# A nanobody against a YdhG-like domain, side chain by side chain

The surface this nanobody covered on its target, a YdhG-like domain-containing protein from Lactobacillaceae, spanned several strands and their neighbouring loops. It mixed methionines and tyrosines with polar side chains. Every structure and outcome here was predicted, and none was measured.

Target: MTVIEQYIADQPAERQARLNELYVLLKAELPNAQEKISYGMPTFYGQRNIIHFANMKHHTGLYPGAEPIALMQTELSDFHTSKGAIQLPLDKPLPVDLIKKIAQLALVREQR

Starting nanobody: EVQLVESGGGVVQPGRSLRLSCAASGFTFSDNFMSWVRQAPGKGLEWIGDIDPFESTSYNPSLKSLVTISRDDSTNTLYLQMNSLRAEDTAIYYCAKDNVASLLTYDLWGKGTLVTVSS

Computed backbone of the complex, before any changes:
Amino acid sequence: MTVIEQYIADQPAERQARLNELYVLLKAELPNAQEKISYGMPTFYGQRNIIHFANMKHHTGLYPGAEPIALMQTELSDFHTSKGAIQLPLDKPLPVDLIKKIAQLALVREQR
Amino acid sequence: EVQLVESGGGVVQPGRSLRLSCAASGFTFSDNFMSWVRQAPGKGLEWIGDIDPFESTSYNPSLKSLVTISRDDSTNTLYLQMNSLRAEDTAIYYCAKDNVASLLTYDLWGKGTLVTVSS
Repeated sequence: MTVIEQYIADQPAERQARLNELYVLLKAELPNAQEKISYGMPTFYGQRNIIHFANMKHHTGLYPGAEPIALMQTELSDFHTSKGAIQLPLDKPLPVDLIKKIAQLALVREQR
Repeated sequence: EVQLVESGGGVVQPGRSLRLSCAASGFTFSDNFMSWVRQAPGKGLEWIGDIDPFESTSYNPSLKSLVTISRDDSTNTLYLQMNSLRAEDTAIYYCAKDNVASLLTYDLWGKGTLVTVSS
């Protein structure tokens, strides 16, 4: 198991399928990224951190950092966001295309 | 030593506002998820909300219009702002450090600060 797979396995059983869906999606978008735990969160990184995610009490947290969020403000208008975080509601499917774009923007930022 | 110390509790009139503080020491505060939890007399623990290292907040849906959580990493301090206080908000308010592996559990608690909402 990777450290991220172990993190997912340690979460409540009802959250694991969604977290694994997000993990597989991010791994497919970031095939050359390494995996670690940073800030207590699953983290994809290259020379620097690219993106984090976490299981939260009432949402799935996605943490691409400030620049991807600022660049996608219009597309994120229906989501609760902060400077570096996006809250993905548990009662809705993961927004696959939005997550892919966010991950690509975070990768471009990391590579500069 | 590793500890959390709450302050700012006391007696307050209904309809008023109150800000609680939680001073953290002995660990890297800026790397951690932090939570506020309360316990009303004779009741179980009620999660109020949390804040992550990137200042994203989430709240108990029944309380979200009444509370705001913030943090100041330069002073290792967690805050809870409560507005429009009601008698049912009378409780001991706890600051807690979230467990890294499970955000439904906590690995450090303060001793609590009592808030009494009374005429």

Each mutant was built on the best design so far and compared with it. Numbering runs sequentially along each chain and follows no antibody scheme.

## CDR2 and the target's strands

The first mutant, D52I, replaced a CDR2 aspartate that lay against the target's Y63 and hydrogen-bonded to it. The variant was predicted to bind the target worse. No reliable pose emerged, but isoleucine cannot form that side-chain bond, a likely cost.

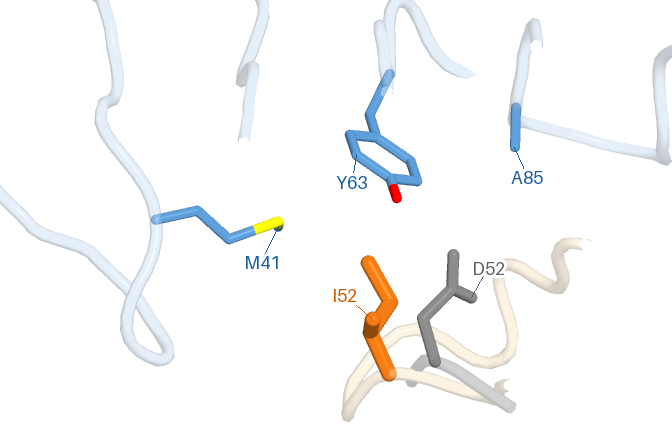
D52I near the target's M41, Y63 and A85, with the old side chain gray, the new one orange and target residues blue. Dashes in these pictures mark polar contacts in a single prediction; the description keeps to bonds found in a majority of the models.

S56D/S102G changed a CDR2 serine that hydrogen-bonded to the target's Q87 and a CDR3 serine that grazed its Q11. In this variant, predicted recognition of the target was better, and both changes were kept.

D56 bonded to the target's S82 as well as Q87 and rested against A85. In CDR3, G102 and A101 formed backbone-to-backbone bonds with the target's N55 and G40, respectively, while V100 and A101 engaged its Y7. A carboxylate can accept several hydrogen bonds, and glycine may have let the loop settle closer, but neither change was tested alone.

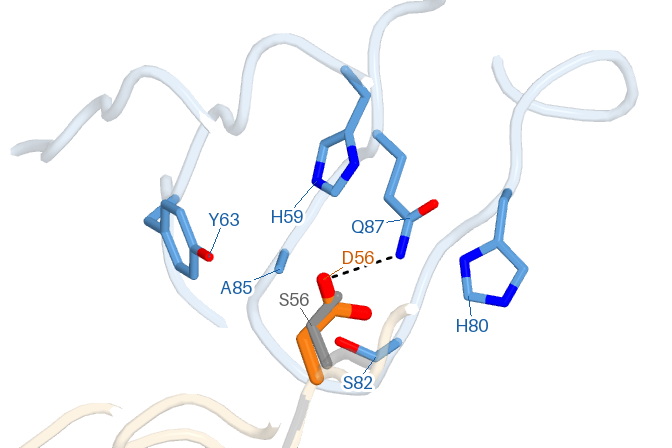
S56D among the target's S82, A85 and Q87.

## Around the target's Y7, Y39 and Y63

V100G removed the CDR3 side chain resting on the target's Y7. Predicted affinity diminished versus the best design so far. The complex could not be modelled with confidence, though losing a hydrophobic contact is a plausible cause.

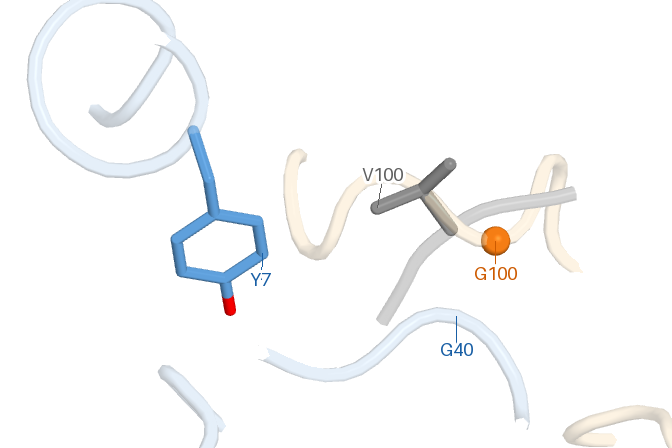
V100G beside the target's Y7 and G40.

D31M/L104E altered a CDR1 aspartate lying against the target's Y39 and a CDR3 leucine lying against its K57. By prediction, the pair rendered the nanobody far less potent at binding. Glutamate near lysine might suggest a salt bridge, but no dependable pose supported one or showed which change hurt.

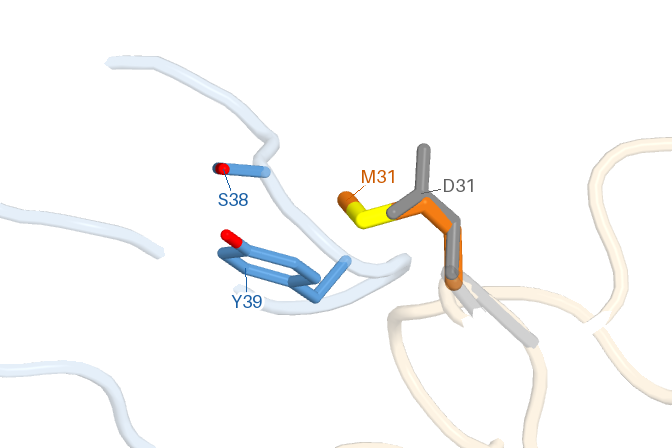
D31M near the target's S38 and Y39, with the mutant laid onto the earlier design's pose.

P53N replaced a CDR2 proline that also leaned on the target's Y39. This variant was expected to bind far worse, and its placement was uncertain. Proline restrains the backbone and offers aromatic rings a nonpolar face, so asparagine may have cost both shape and contact.

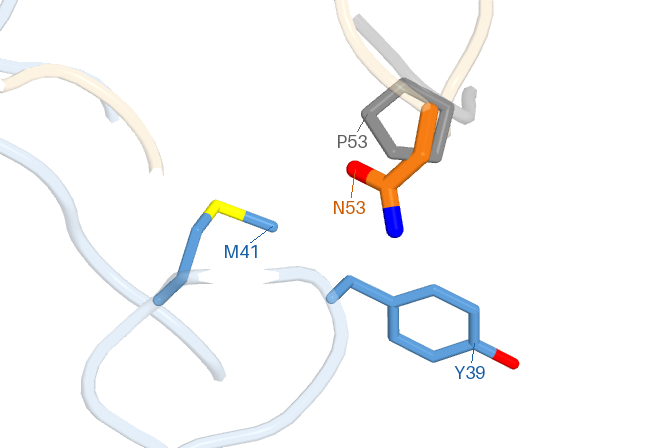
P53N near the target's Y39 and M41, overlaid on the earlier design's pose.

D52I/S58T again changed the aspartate bonded to the target's Y63, along with a serine that brushed its H59 and Q87. Computed recognition of the target was far poorer, with no convincing pose. Losing the Y63 bond would fit both D52I mutants, although S58T or the changed background could have added to the penalty.

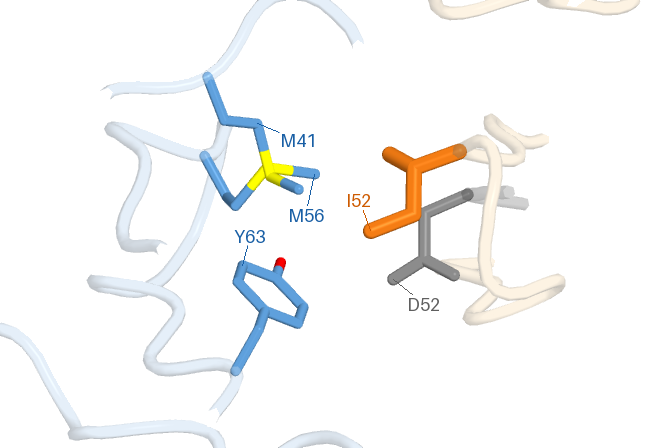
D52I beside the target's M41, M56 and Y63.

## Around the target's M41 and M56

D98L changed a CDR3 aspartate that had no lasting contact with the target. Predicted affinity improved over the best design so far, and the leucine was carried forward.

L98 itself only skimmed the target's M56, but the loop's contacts shifted. V100 moved from the target's Y7 to G40 and M56, and A101 traded its bonds with the target's Y7 and G40 for one with Q11. The benefit may have come from reshaping CDR3, or from removing a charge near a greasy methionine.

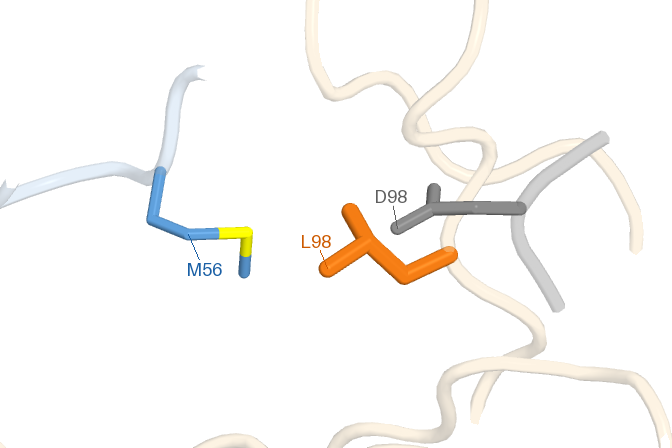
D98L next to the target's M56.

F54L replaced the CDR2 ring that sat against the target's Y39 and Y63. In the prediction, it left the nanobody far less potent at binding. Leucine still reached both tyrosines, but CDR3 lost packing against the target's M56, G40 and Q11. A broad, flat ring probably filled this aromatic patch in a way that also steadied the rest of the interface.

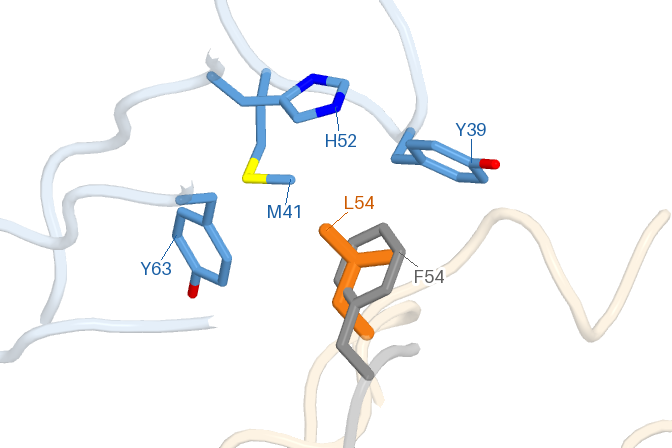
F54L among the target's Y39, M41, H52 and Y63.

V100L enlarged the valine that now touched the target's G40 and M56. The variant was modelled as binding worse. L100 kept the G40 contact and gained a backbone bond to the target's Q11, but the binder's A101 lost its hold on both residues and L103 came off Q11. The longer side chain seems to have displaced its neighbours.

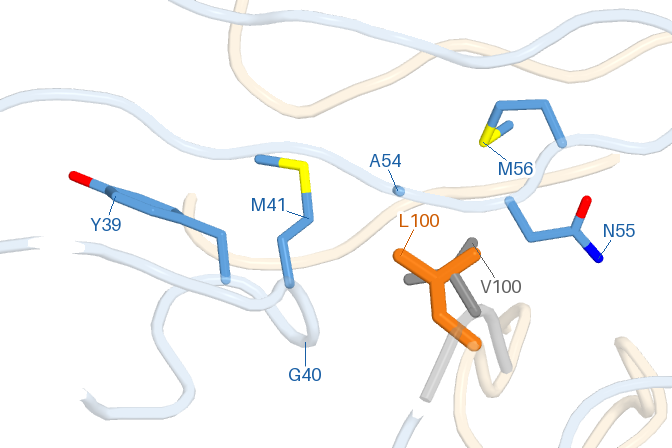
V100L near the target's G40, N55 and M56.

D50E lengthened a CDR2 aspartate in marginal contact with the target's M56. Predicted recognition was far poorer. The glutamate hardly touched M56 either, and the binder's A101 lost its bond to the target's Q11. These small differences did not explain so large a drop.

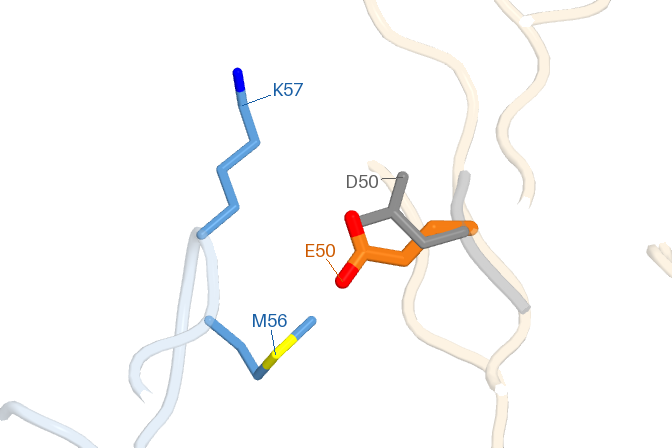
D50E beside the target's M56 and K57.

F33L changed a CDR1 phenylalanine pressed against the target's M41 and M56. Computed affinity improved greatly, making this mutant the best design so far.

L33 kept the M56 contact, while the binder's D52 now met M41 and F54 reached the target's H52. V100 returned to the target's Y7, leaving G40 and M56, and A101 stopped packing against G40. The ring at position 33 may have been too bulky, with leucine staying hydrophobic while letting CDR2 sit closer.

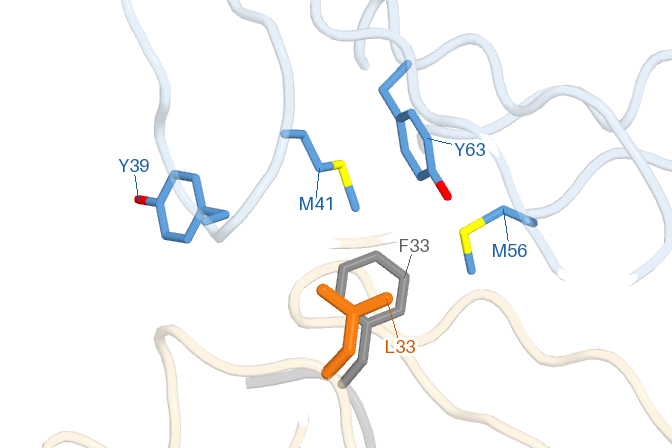
F33L among the target's Y39, M41, M56 and Y63.

## The target's Y39 loop and N-terminal helix

D31M/Y59Q changed the aspartate on the target's Y39 and a CDR2 tyrosine that lightly touched its H58. The pair was predicted to make the nanobody a far less potent binder. M31 still lay against Y39, Q59 had no stable partner, and A101 lost its bond to the target's Q11. Both mutants containing D31M fared badly, but each carried a second change that could have been responsible.

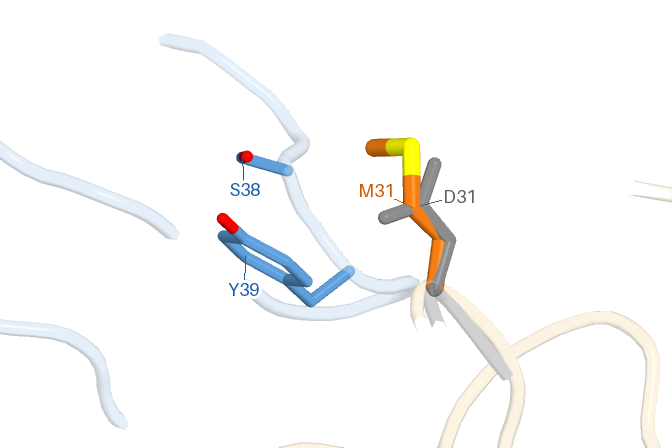
D31M beside the target's S38 and Y39.

D31E/V100G lengthened that same aspartate and removed the valine side chain on the target's Y7. The variant was expected to bind far worse. E31 stayed on Y39, but G100 only grazed the target, and CDR3 lost its backbone bonds to the target's Y7, G40 and N55. Since V100G had hurt on its own, a loosened CDR3 probably contributed.

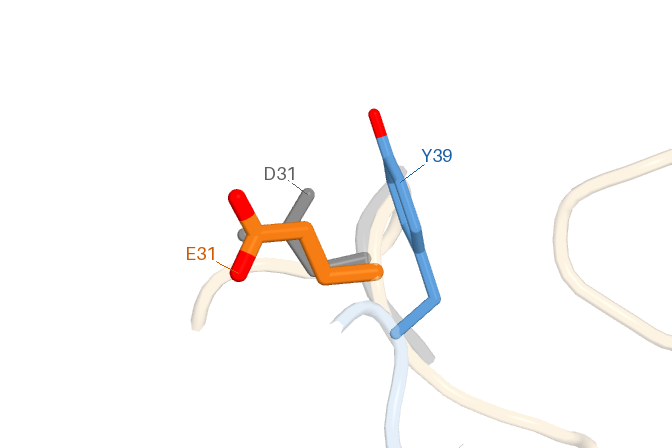
D31E against the target's Y39.

D31S/L103G trimmed two residues that rested on the target's Y39 and D10, respectively. Modelled recognition was far poorer. Both contacts faded and the same CDR3 backbone bonds disappeared, although the binder's L104 picked up the target's M56. The leucine at 103 may have braced the loop, but its role could not be separated from that of D31.

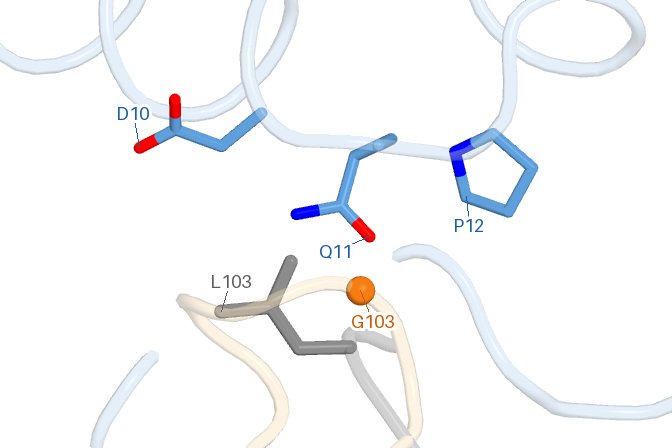
L103G near the target's D10, Q11 and P12.

S30I/F54V changed a CDR1 serine at the fringe of the target's Y39 and the phenylalanine nestled among its Y39, M41, H52 and Y63. Predicted affinity fell sharply versus the best design so far. There was no trustworthy pose, but the result agreed with F54L in suggesting that a smaller aliphatic side chain could not stand in for the ring.

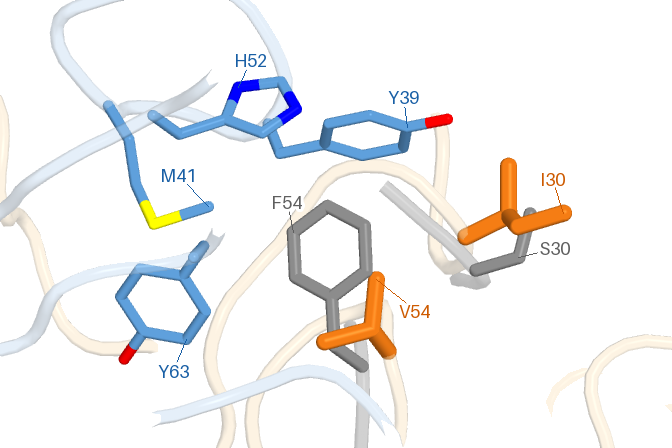
F54V and S30I with the target's Y39, M41, H52 and Y63.

V100G/A101G altered the valine on the target's Y7 and the alanine whose backbone bonded to its Y7, Q11 and G40. As modelled, this rendered the nanobody far less potent at binding. G100 made no sustained contact, G101 only brushed the target, and G102 lost its bond to the target's N55. Three consecutive glycines probably left the backbone too flexible to hold its bonding geometry.

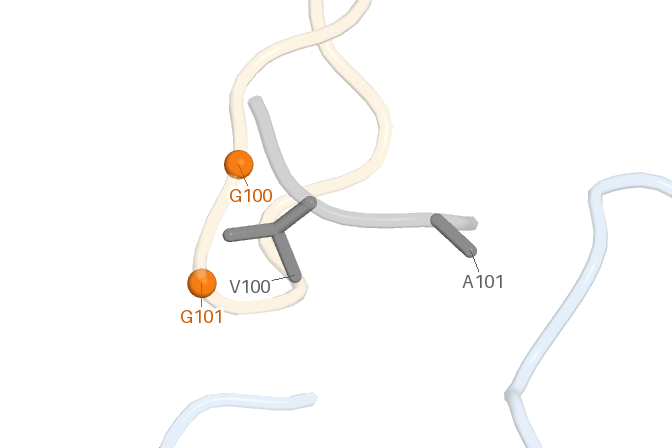
A101G and V100G, with the old binder laid onto the new pose and no target residue close enough to draw.

S30V/P53I put branched side chains in place of the serine skirting the target's Y39 and the proline resting on it. The variant was predicted to bind far worse and could not be placed reliably. With both polar and hydrophobic replacements faring poorly, proline's shape seemed to matter, though S30V may have contributed here.

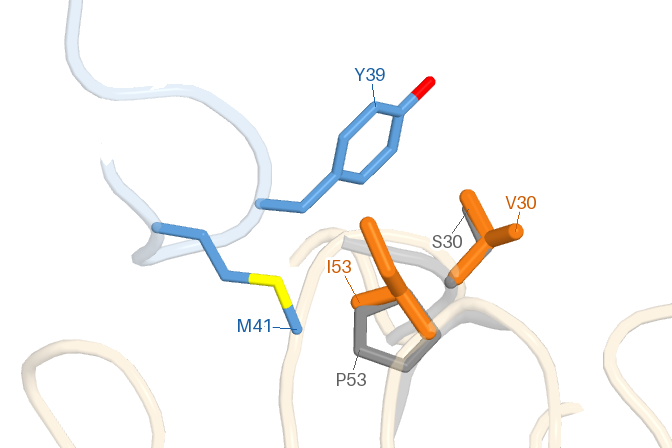
P53I and S30V near the target's Y39 and M41, laid onto the earlier design's pose.

V100H swapped the valine on the target's Y7 for a polar ring. Predicted recognition of the target was poorer. H100 left Y7 and scarcely reached the target's G40, while A101 lost its bond to the target's Q11. Together with the glycine and leucine results, this suggested a site suited to a compact, branched side chain.

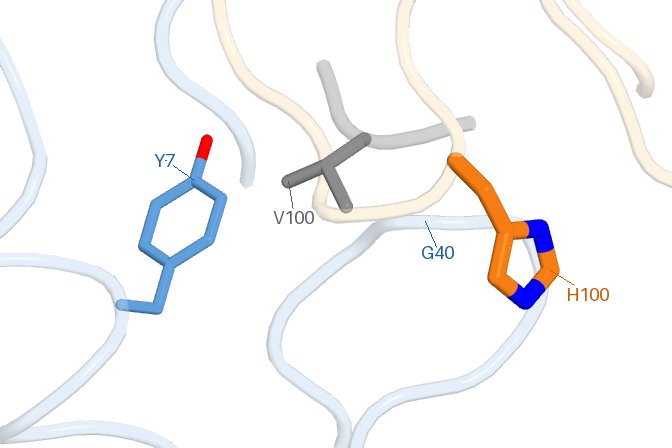
V100H beside the target's Y7 and G40.

## The whole interface

The best design overall carried F33L/S56D/D98L/S102G. It was predicted to bind far better than the starting nanobody, with a confidently modelled interface.

Final nanobody: EVQLVESGGGVVQPGRSLRLSCAASGFTFSDNLMSWVRQAPGKGLEWIGDIDPFEDTSYNPSLKSLVTISRDDSTNTLYLQMNSLRAEDTAIYYCAKLNVAGLLTYDLWGKGTLVTVSS

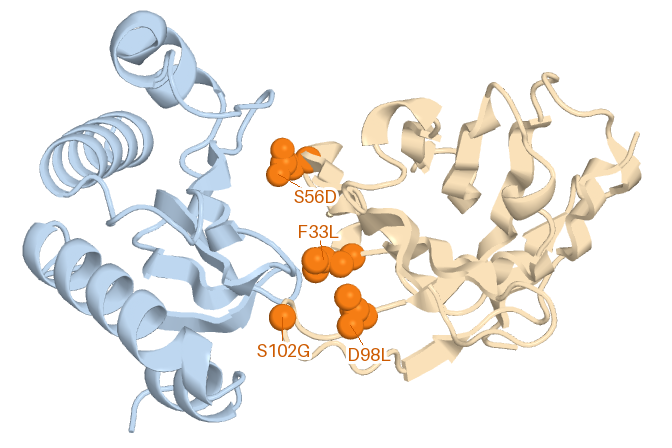
The final complex, with the target pale blue, the binder pale orange and side chains that differ from the start as orange spheres.

Against the target's patch of Y39, M41, H52 and Y63, the predictions favored a CDR2 with a hydrogen-bonding aspartate at 52, a rigid proline at 53 and an aromatic ring at 54. Near the target's M56, they preferred leucine at binder positions 33 and 98, over a bulkier ring and a charge, respectively.

In CDR3, they favored a compact V100 on the target's Y7, with the A101 and G102 backbone bonded to its Y7, Q11, G40 and N55. G102 was supported only jointly with D56, whose carboxylate met the target's S82 and Q87. The case for keeping D31 on the target's Y39 and L103 on its D10 also rested on double mutants.

The predictions argued against shrinking F54, replacing P53, making position 52 hydrophobic, lengthening D50, resizing V100 or spreading glycine through CDR3 beyond position 102.